Side-chain swaps in a nanobody against a Wilnyevirus DUF4926 protein

The target was a DUF4926 domain-containing protein from Wilnyevirus: MSDRSRVDTVDAFAVEPQDYVRFTDGTGVHEGAVLAVEDRGDTVTLVLSDDLEGDTIAYELEALAQVDILGFVSELEEVA

The binder began as this nanobody: QVQLQESGGGLVQPGGSLRLSCAASGDTSGIFAVGWYRQAPGHQRELVAVKFDSGFINYTESVKGRFTISRDNARKMVYLQMNSLKPEDTAVYYCNAHETDSSGNIAGGKNYWGQGTQVTVSS

This is the structural model for those sequences.
């Protein structure tokens, strides 16, 4: 069960750094804080923080893929 | 497989400058994004800058206009030029690189970290 309520659903091109997101791709369901974004027009690249392992993971999405915004992360530490 | 090694950290006064270097070794042909992260004691690691192979760059807001990431592919180097340093910039700085998988896909690729270099901004 998610520990956050969905705030909005946006196209991937509208995702910004510090959004906390959830989306599904061909490898499964993914969730995390967005650290960086790259807009390539037809696709976007998202670099997410992996809270469980302290790592970062990159994903490529179609620009119009649907992404759930679950919240927003400030520069302050997120409360678990 | 890629190995990353940072250098260039040190003690500097507020308002000073440092240039961090990150040497990459191994097969870097699949690296599509390079970056710098930092971690201060008692804080989560935070993004400082990331540069994608398209040339697109993201900076965290607190460093915009002061820090510049660059990459020299021929020398397999990543740099972070840090100007107008503040005490808040004190942290261990880590070099990072993202690699595509064997098919060239971003999903399923590997991620690499250096061991870190200490930057201390203090009078």

The site lay mainly on target strands, where nonpolar Leu35, Ala36, Val37, Val47 and Ala58 mixed with polar Thr56 and charged Glu38, Arg40, Asp55 and Glu60. The nanobody's CDR2 loop faced the region around target Glu38, and its CDR3 loop followed target residues 55 to 60. Numbering is sequential along each chain, without an antibody scheme.

All structures and binding effects here, however plausible, were computed rather than measured. Each mutant was made from, and compared with, the best nanobody so far, called the template.

The first mutant carried aspartate in place of Phe56 in CDR2 and serine in place of Ile106 in CDR3. The phenylalanine had rested on target Val37 and Glu38, the isoleucine on Ala58, Tyr59 and Glu60. Predicted binding was reduced. The nanobody shifted, its aspartate lying against target Glu38 and its serine only grazing Ala58 and Glu60. Lost nonpolar surface was a plausible cause, though neither swap could be blamed alone.

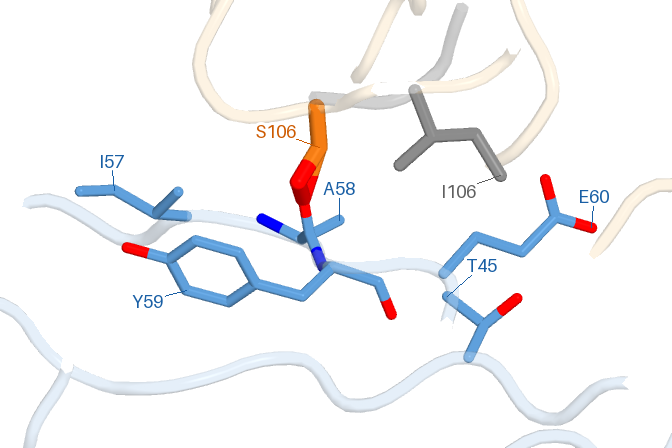
Serine (orange) in place of Ile106 (gray), with target residues including Ala58, Tyr59 and Glu60 (blue). These views use one predicted model apiece and draw its polar contacts as dashes; only those that persist from model to model count as bonds in the text.

Asparagine was tried in place of His98, a CDR3 residue that hydrogen-bonded to target Thr56 and lay against it and Ile57. The predicted loss was large. No reliable binding arrangement emerged, suggesting that a small amide could not stand in for the ring.

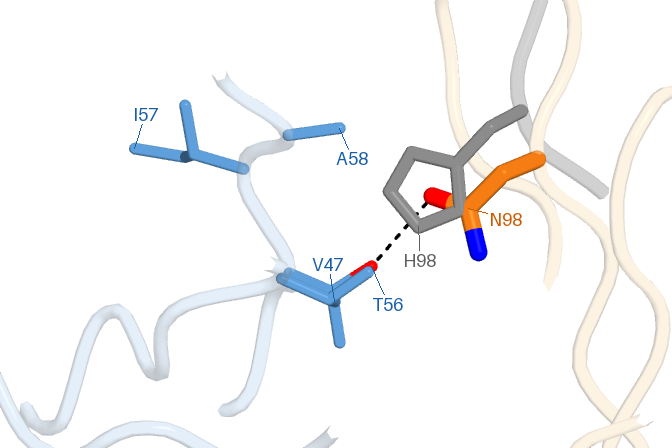
Asparagine in place of His98, near target Val47, Thr56, Ile57 and Ala58.

Also in CDR3, threonine went in place of Asn111, which hydrogen-bonded to target Asp55 and to the side chain and backbone of Thr56. Predicted binding improved, and this mutant became the template. Threonine kept only the backbone bond, while binder Asn96 gained a hydrogen bond to target Thr56. The shorter side chain may have given Asn96 room to approach.

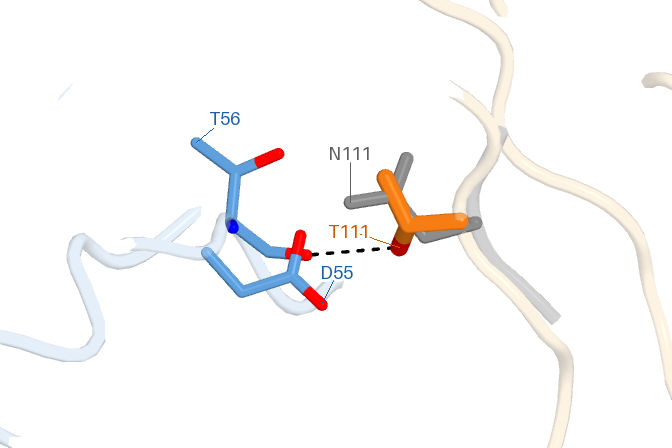
Threonine in place of Asn111, near target Asp55 and Thr56.

In CDR2, asparagine was put in place of Ser54, a hydrogen-bond partner of target Glu38. The mutant scored far below the template. It could not be placed on the target with confidence, perhaps because the position suited a compact hydroxyl better than a longer amide.

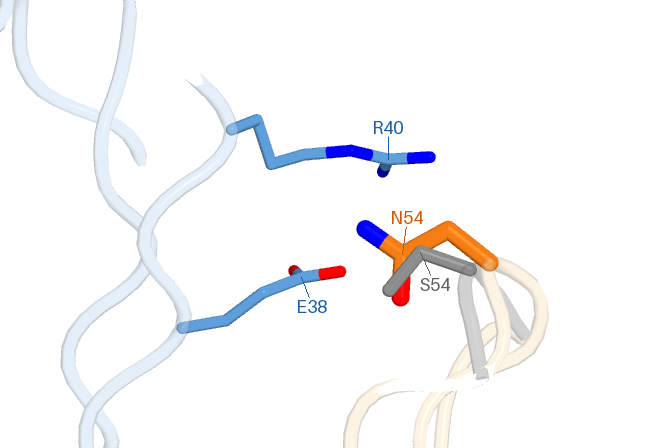
Asparagine in place of Ser54, overlaid on the template's pose, with target Glu38 and Arg40.

Isoleucine in place of Phe52 came together with glycine in place of Asn96. The CDR2 phenylalanine had covered target Ala36, Val37, Glu38, Thr45 and Val47, and the CDR3 asparagine had bonded to Thr56. The modelled interface deteriorated sharply. No dependable complex remained, and losing either the ring or the amide might have been responsible.

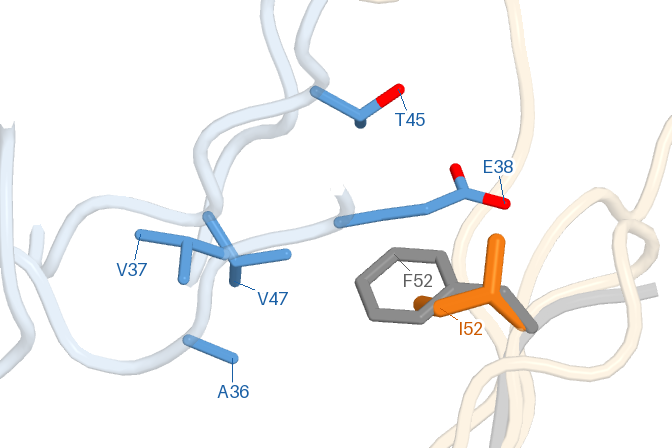
Isoleucine in place of Phe52, overlaid on the template's pose, with target Ala36 to Glu38, Thr45 and Val47.

Leucine in place of His98 removed a ring that by now spanned target Thr56, Ile57 and Ala58. This was a poorer predicted binder. Leucine touched target Val47 instead, while binder Asn96 lost its bond to Thr56 and binder Val50 left target Ala36. Together with the asparagine result, this suggested that both histidine's shape and its hydrogen bonding mattered.

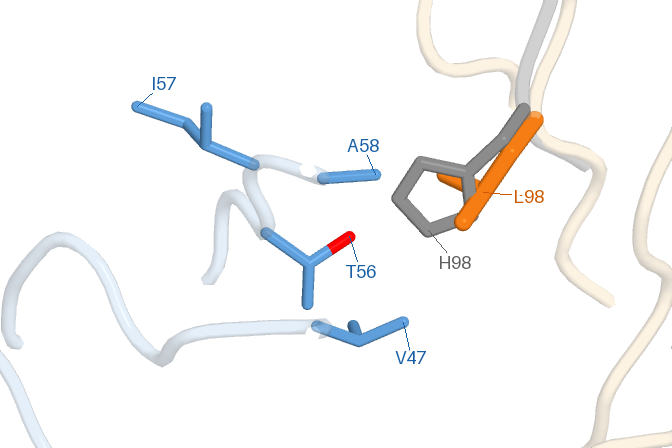
Leucine in place of His98, near target Val47 and Thr56 to Ala58.

Glycine in place of Asn96 was then tried alone, removing the side chain that bonded to target Thr56. Predicted binding was greatly reduced, and the nanobody's placement became uncertain. The missing bond, or glycine's flexibility at the base of CDR3, could have explained it. The earlier paired swap therefore said little about isoleucine at binder position 52.

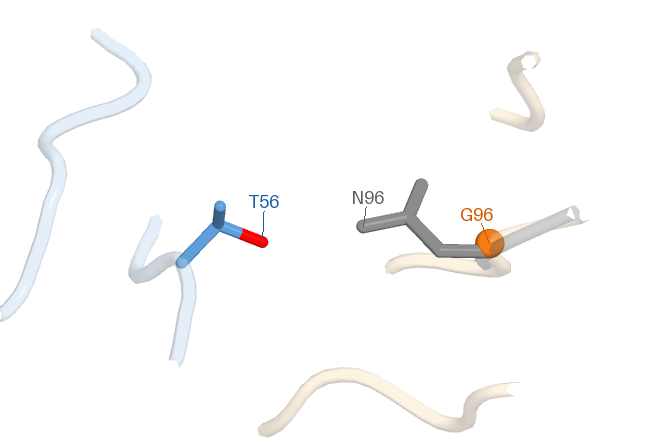
Glycine in place of Asn96, overlaid on the template's pose, with target Thr56.

The next mutant had histidine in place of Phe56, which now rested only on target Glu38, and serine in place of Ala107, a CDR3 residue that brushed target Ala58. It scored above the template, and both swaps were carried forward. Histidine stayed against Glu38. Serine hydrogen-bonded to the backbone of target Glu60 and took over the contact with target Tyr59 from binder Ile106. Either the new bond or a more polar neighbor for Glu38 may have helped.

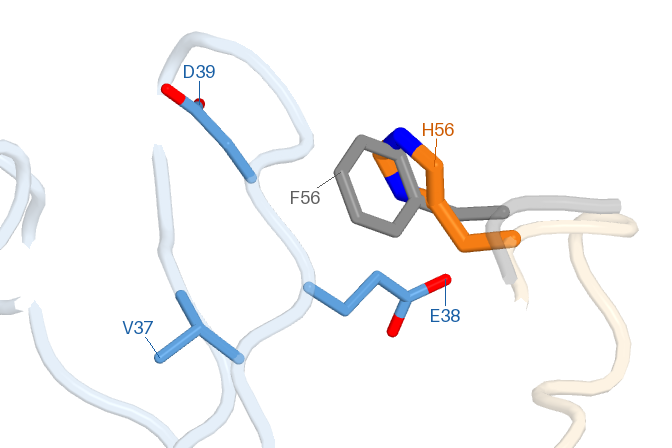
Histidine in place of Phe56, near target Val37, Glu38 and Asp39.

Lysine in place of Ser54 set a positive charge where the hydroxyl had bonded to target Glu38. A predicted loss followed. Instead of pairing with the glutamate, lysine lay against target Arg40, probably trading a hydrogen bond for repulsion.

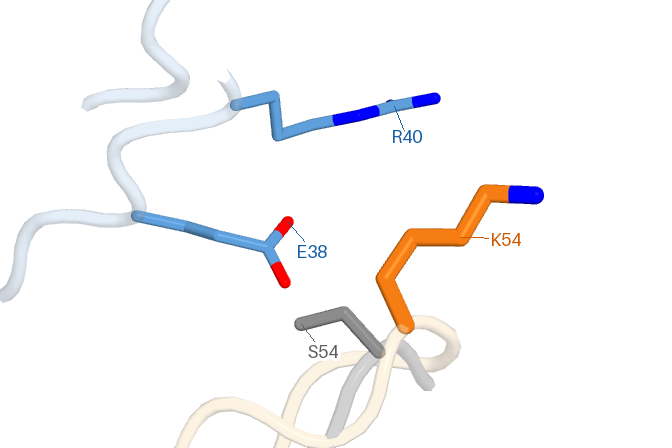
Lysine in place of Ser54, near target Glu38 and Arg40.

Asparagine in place of Ser107 was combined with aspartate in place of Thr111. The serine had touched target Tyr59 and bonded to the Glu60 backbone, while the threonine had bonded to the Thr56 backbone. The mutant scored below the template. Those backbone bonds survived and aspartate also bonded to the Thr56 side chain, but asparagine no longer touched Tyr59. Aspartate's charge sat near target Asp55, and binder Asn96 and Trp113 lost their bonds to Thr56 and Asp55, respectively. Repulsion may have contributed, though the swaps were not separated.

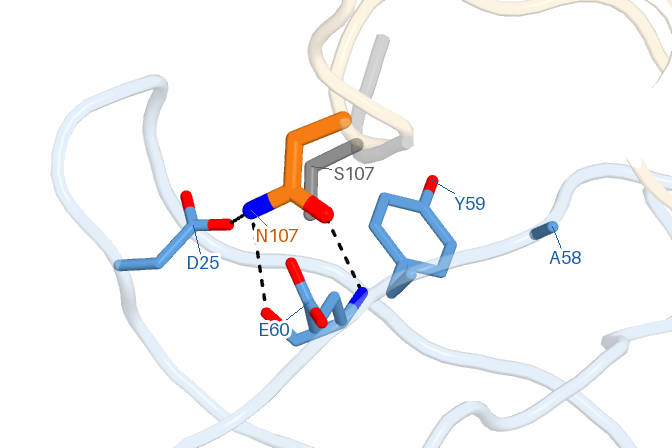
Asparagine in place of Ser107, near target Asp25 and Ala58 to Glu60.

Isoleucine went in place of Asp53, a CDR2 residue close to the like charge of target Glu38. Predicted binding was essentially unchanged, and the template was retained. Isoleucine found no lasting partner, so any relief from repulsion apparently counted for little.

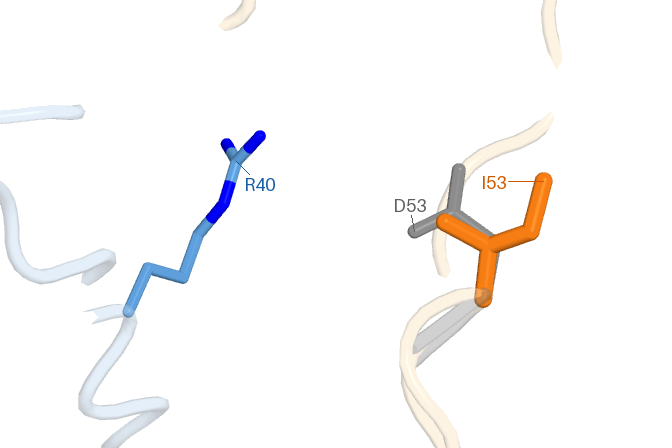
Isoleucine in place of Asp53, near target Arg40.

Asparagine in place of Ser54 returned alongside valine in place of Ile106. The serine had bonded to target Glu38, and the isoleucine had leaned on Ala58 and Glu60. The pair made a poorer predicted binder. Yet asparagine still bonded to Glu38, valine covered target Ala58 to Glu60, and binder Asp53 gained a salt bridge to target Arg40. The contacts did not explain the loss.

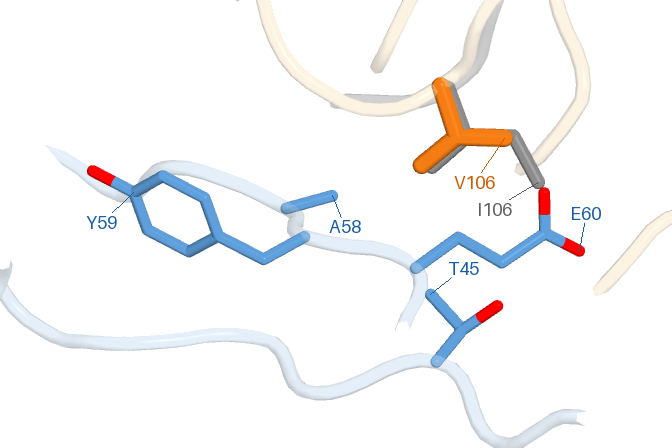
Valine in place of Ile106, near target Thr45 and Ala58 to Glu60.

Tyrosine in place of Phe52 added a hydroxyl to the ring seated among target Ala36, Val37, Glu38, Thr45 and Val47. Predicted binding fell steeply. With no trustworthy complex to inspect, one inference was that this largely nonpolar seat could not accommodate the extra polar group.

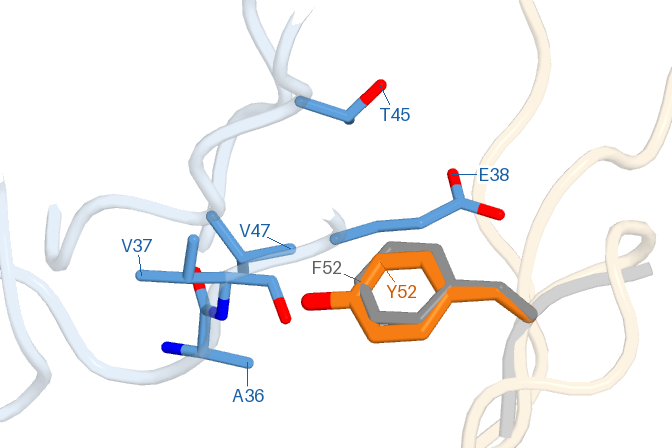
Tyrosine in place of Phe52, overlaid on the template's pose, with target Ala36 to Glu38, Thr45 and Val47.

Lysine was tried in place of Ser107, the partner of target Tyr59 and the Glu60 backbone. The modelled interface deteriorated. Lysine left both for target Thr27, although binder Ile106 gained contact with target Thr45 and Tyr59. A long side chain seemed to fit here less well than serine.

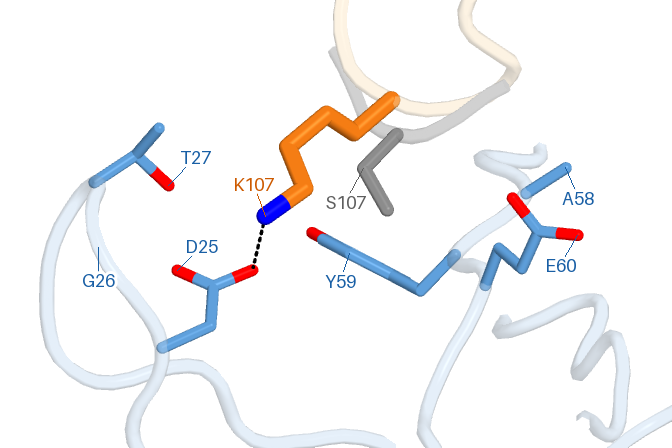
Lysine in place of Ser107, near target Thr27, Tyr59 and Glu60.

Asparagine in place of Ser54, the partner of target Glu38, was next tested alone on this template. Predicted binding was reduced, though less severely than when this swap was first tried. Asparagine both bonded to Glu38 and lay against it, so the contacts gave no clear reason for the preference for serine.

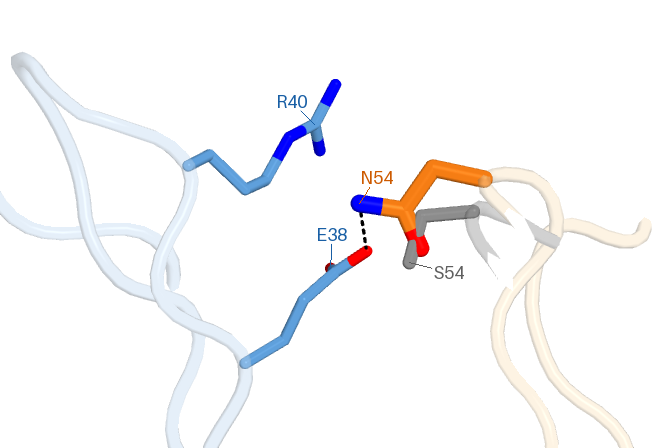
Asparagine in place of Ser54, near target Glu38 and Arg40.

Glutamine was put in place of His56, which rested on target Glu38. The swap brought a predicted gain and entered the template. Glutamine kept that contact and hydrogen-bonded to the backbone of target Asp39, while binder Asp53 regained the salt bridge to target Arg40 that it had made in the starting design. The flexible amide probably reached a partner that the rings could not.

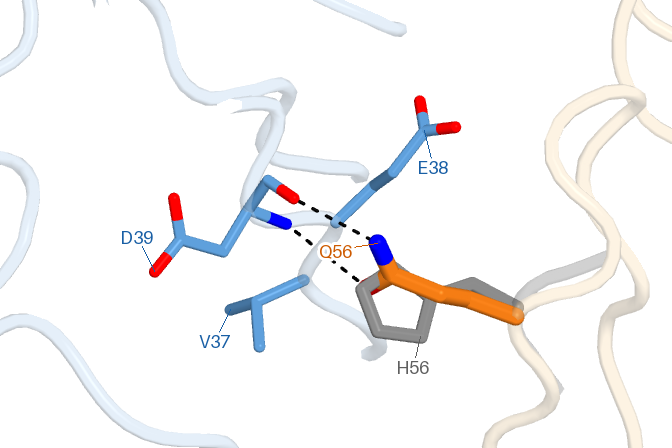
Glutamine in place of His56, near target Val37, Glu38 and Asp39.

Aspartate in place of Phe52 put a small acid where the ring had covered target Ala36 to Glu38, Thr45 and Val47. The mutant scored far below the template and had no convincing position on the target. Lost packing and a negative charge near Glu38 were likely reasons.

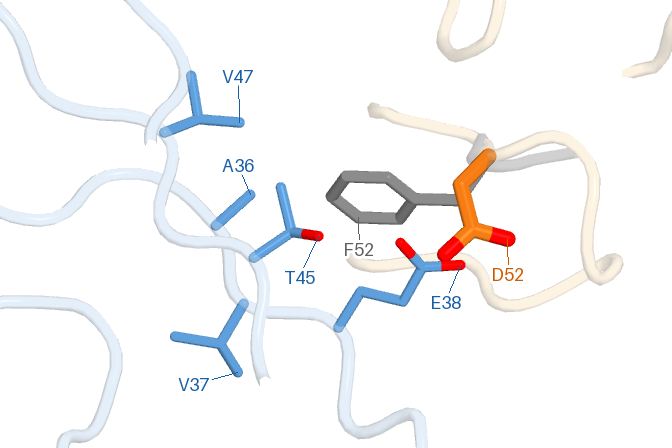
Aspartate in place of Phe52, overlaid on the template's pose, with target Ala36 to Glu38, Thr45 and Val47.

Leucine went in place of Asn58, a CDR2 residue that touched target Ala36 and bonded to the Val37 backbone. The result was a predicted loss. Leucine still met Ala36 but could not make the bond. Binder Val50 also drew away from target Ala36, and binder Phe52 from target Val37 and Thr45, suggesting that the amide had helped seat its neighbors.

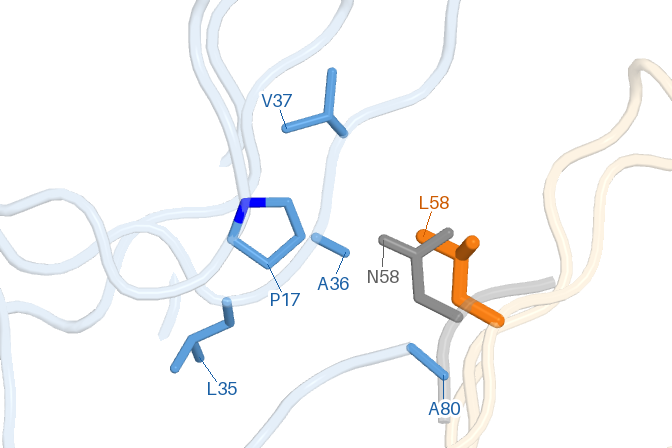
Leucine in place of Asn58, near target Pro17, Leu35, Ala36 and Val37.

The best design had glutamine in place of Phe56, serine in place of Ala107 and threonine in place of Asn111. It was a far better predicted binder than the starting nanobody, with a confidently modelled interface.

Its sequence was: QVQLQESGGGLVQPGGSLRLSCAASGDTSGIFAVGWYRQAPGHQRELVAVKFDSGQINYTESVKGRFTISRDNARKMVYLQMNSLKPEDTAVYYCNAHETDSSGNISGGKTYWGQGTQVTVSS

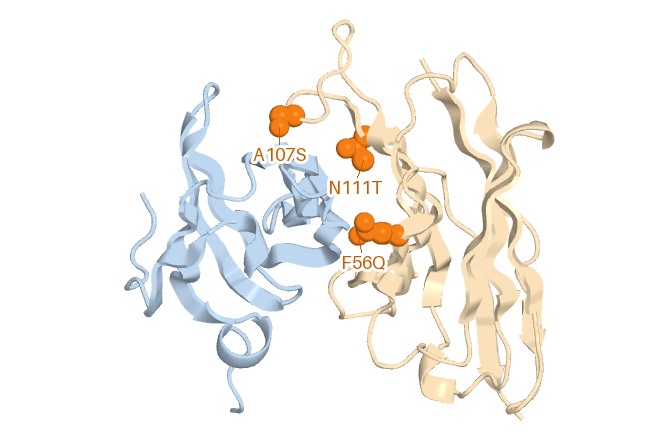
The final complex, with the target pale blue, the binder pale orange and the changed side chains as orange spheres.

For this target, the predictions favored a binder that combined close packing with neutral polar residues bonding to the target's backbone. In CDR2 they favored phenylalanine at 52 on the patch around target Val37 and Val47, serine at 54 for Glu38, glutamine at 56 for the Asp39 backbone and asparagine at 58 for the Val37 backbone. Binder position 53 accepted either aspartate or isoleucine. In CDR3 they favored Asn96, His98 and Thr111 gathered around target Thr56. Binder Ile106 and Ser107 suited the stretch from target Ala58 to Glu60, although much of that evidence came from paired swaps.

The predictions disfavored tyrosine or aspartate at binder position 52, longer side chains at 54 or 107, glycine at 96, asparagine at 98, and leucine where 58 or 98 had supplied a hydrogen bond. Less certainly, they also disfavored new acidic groups beside the target's Glu38 and Asp55.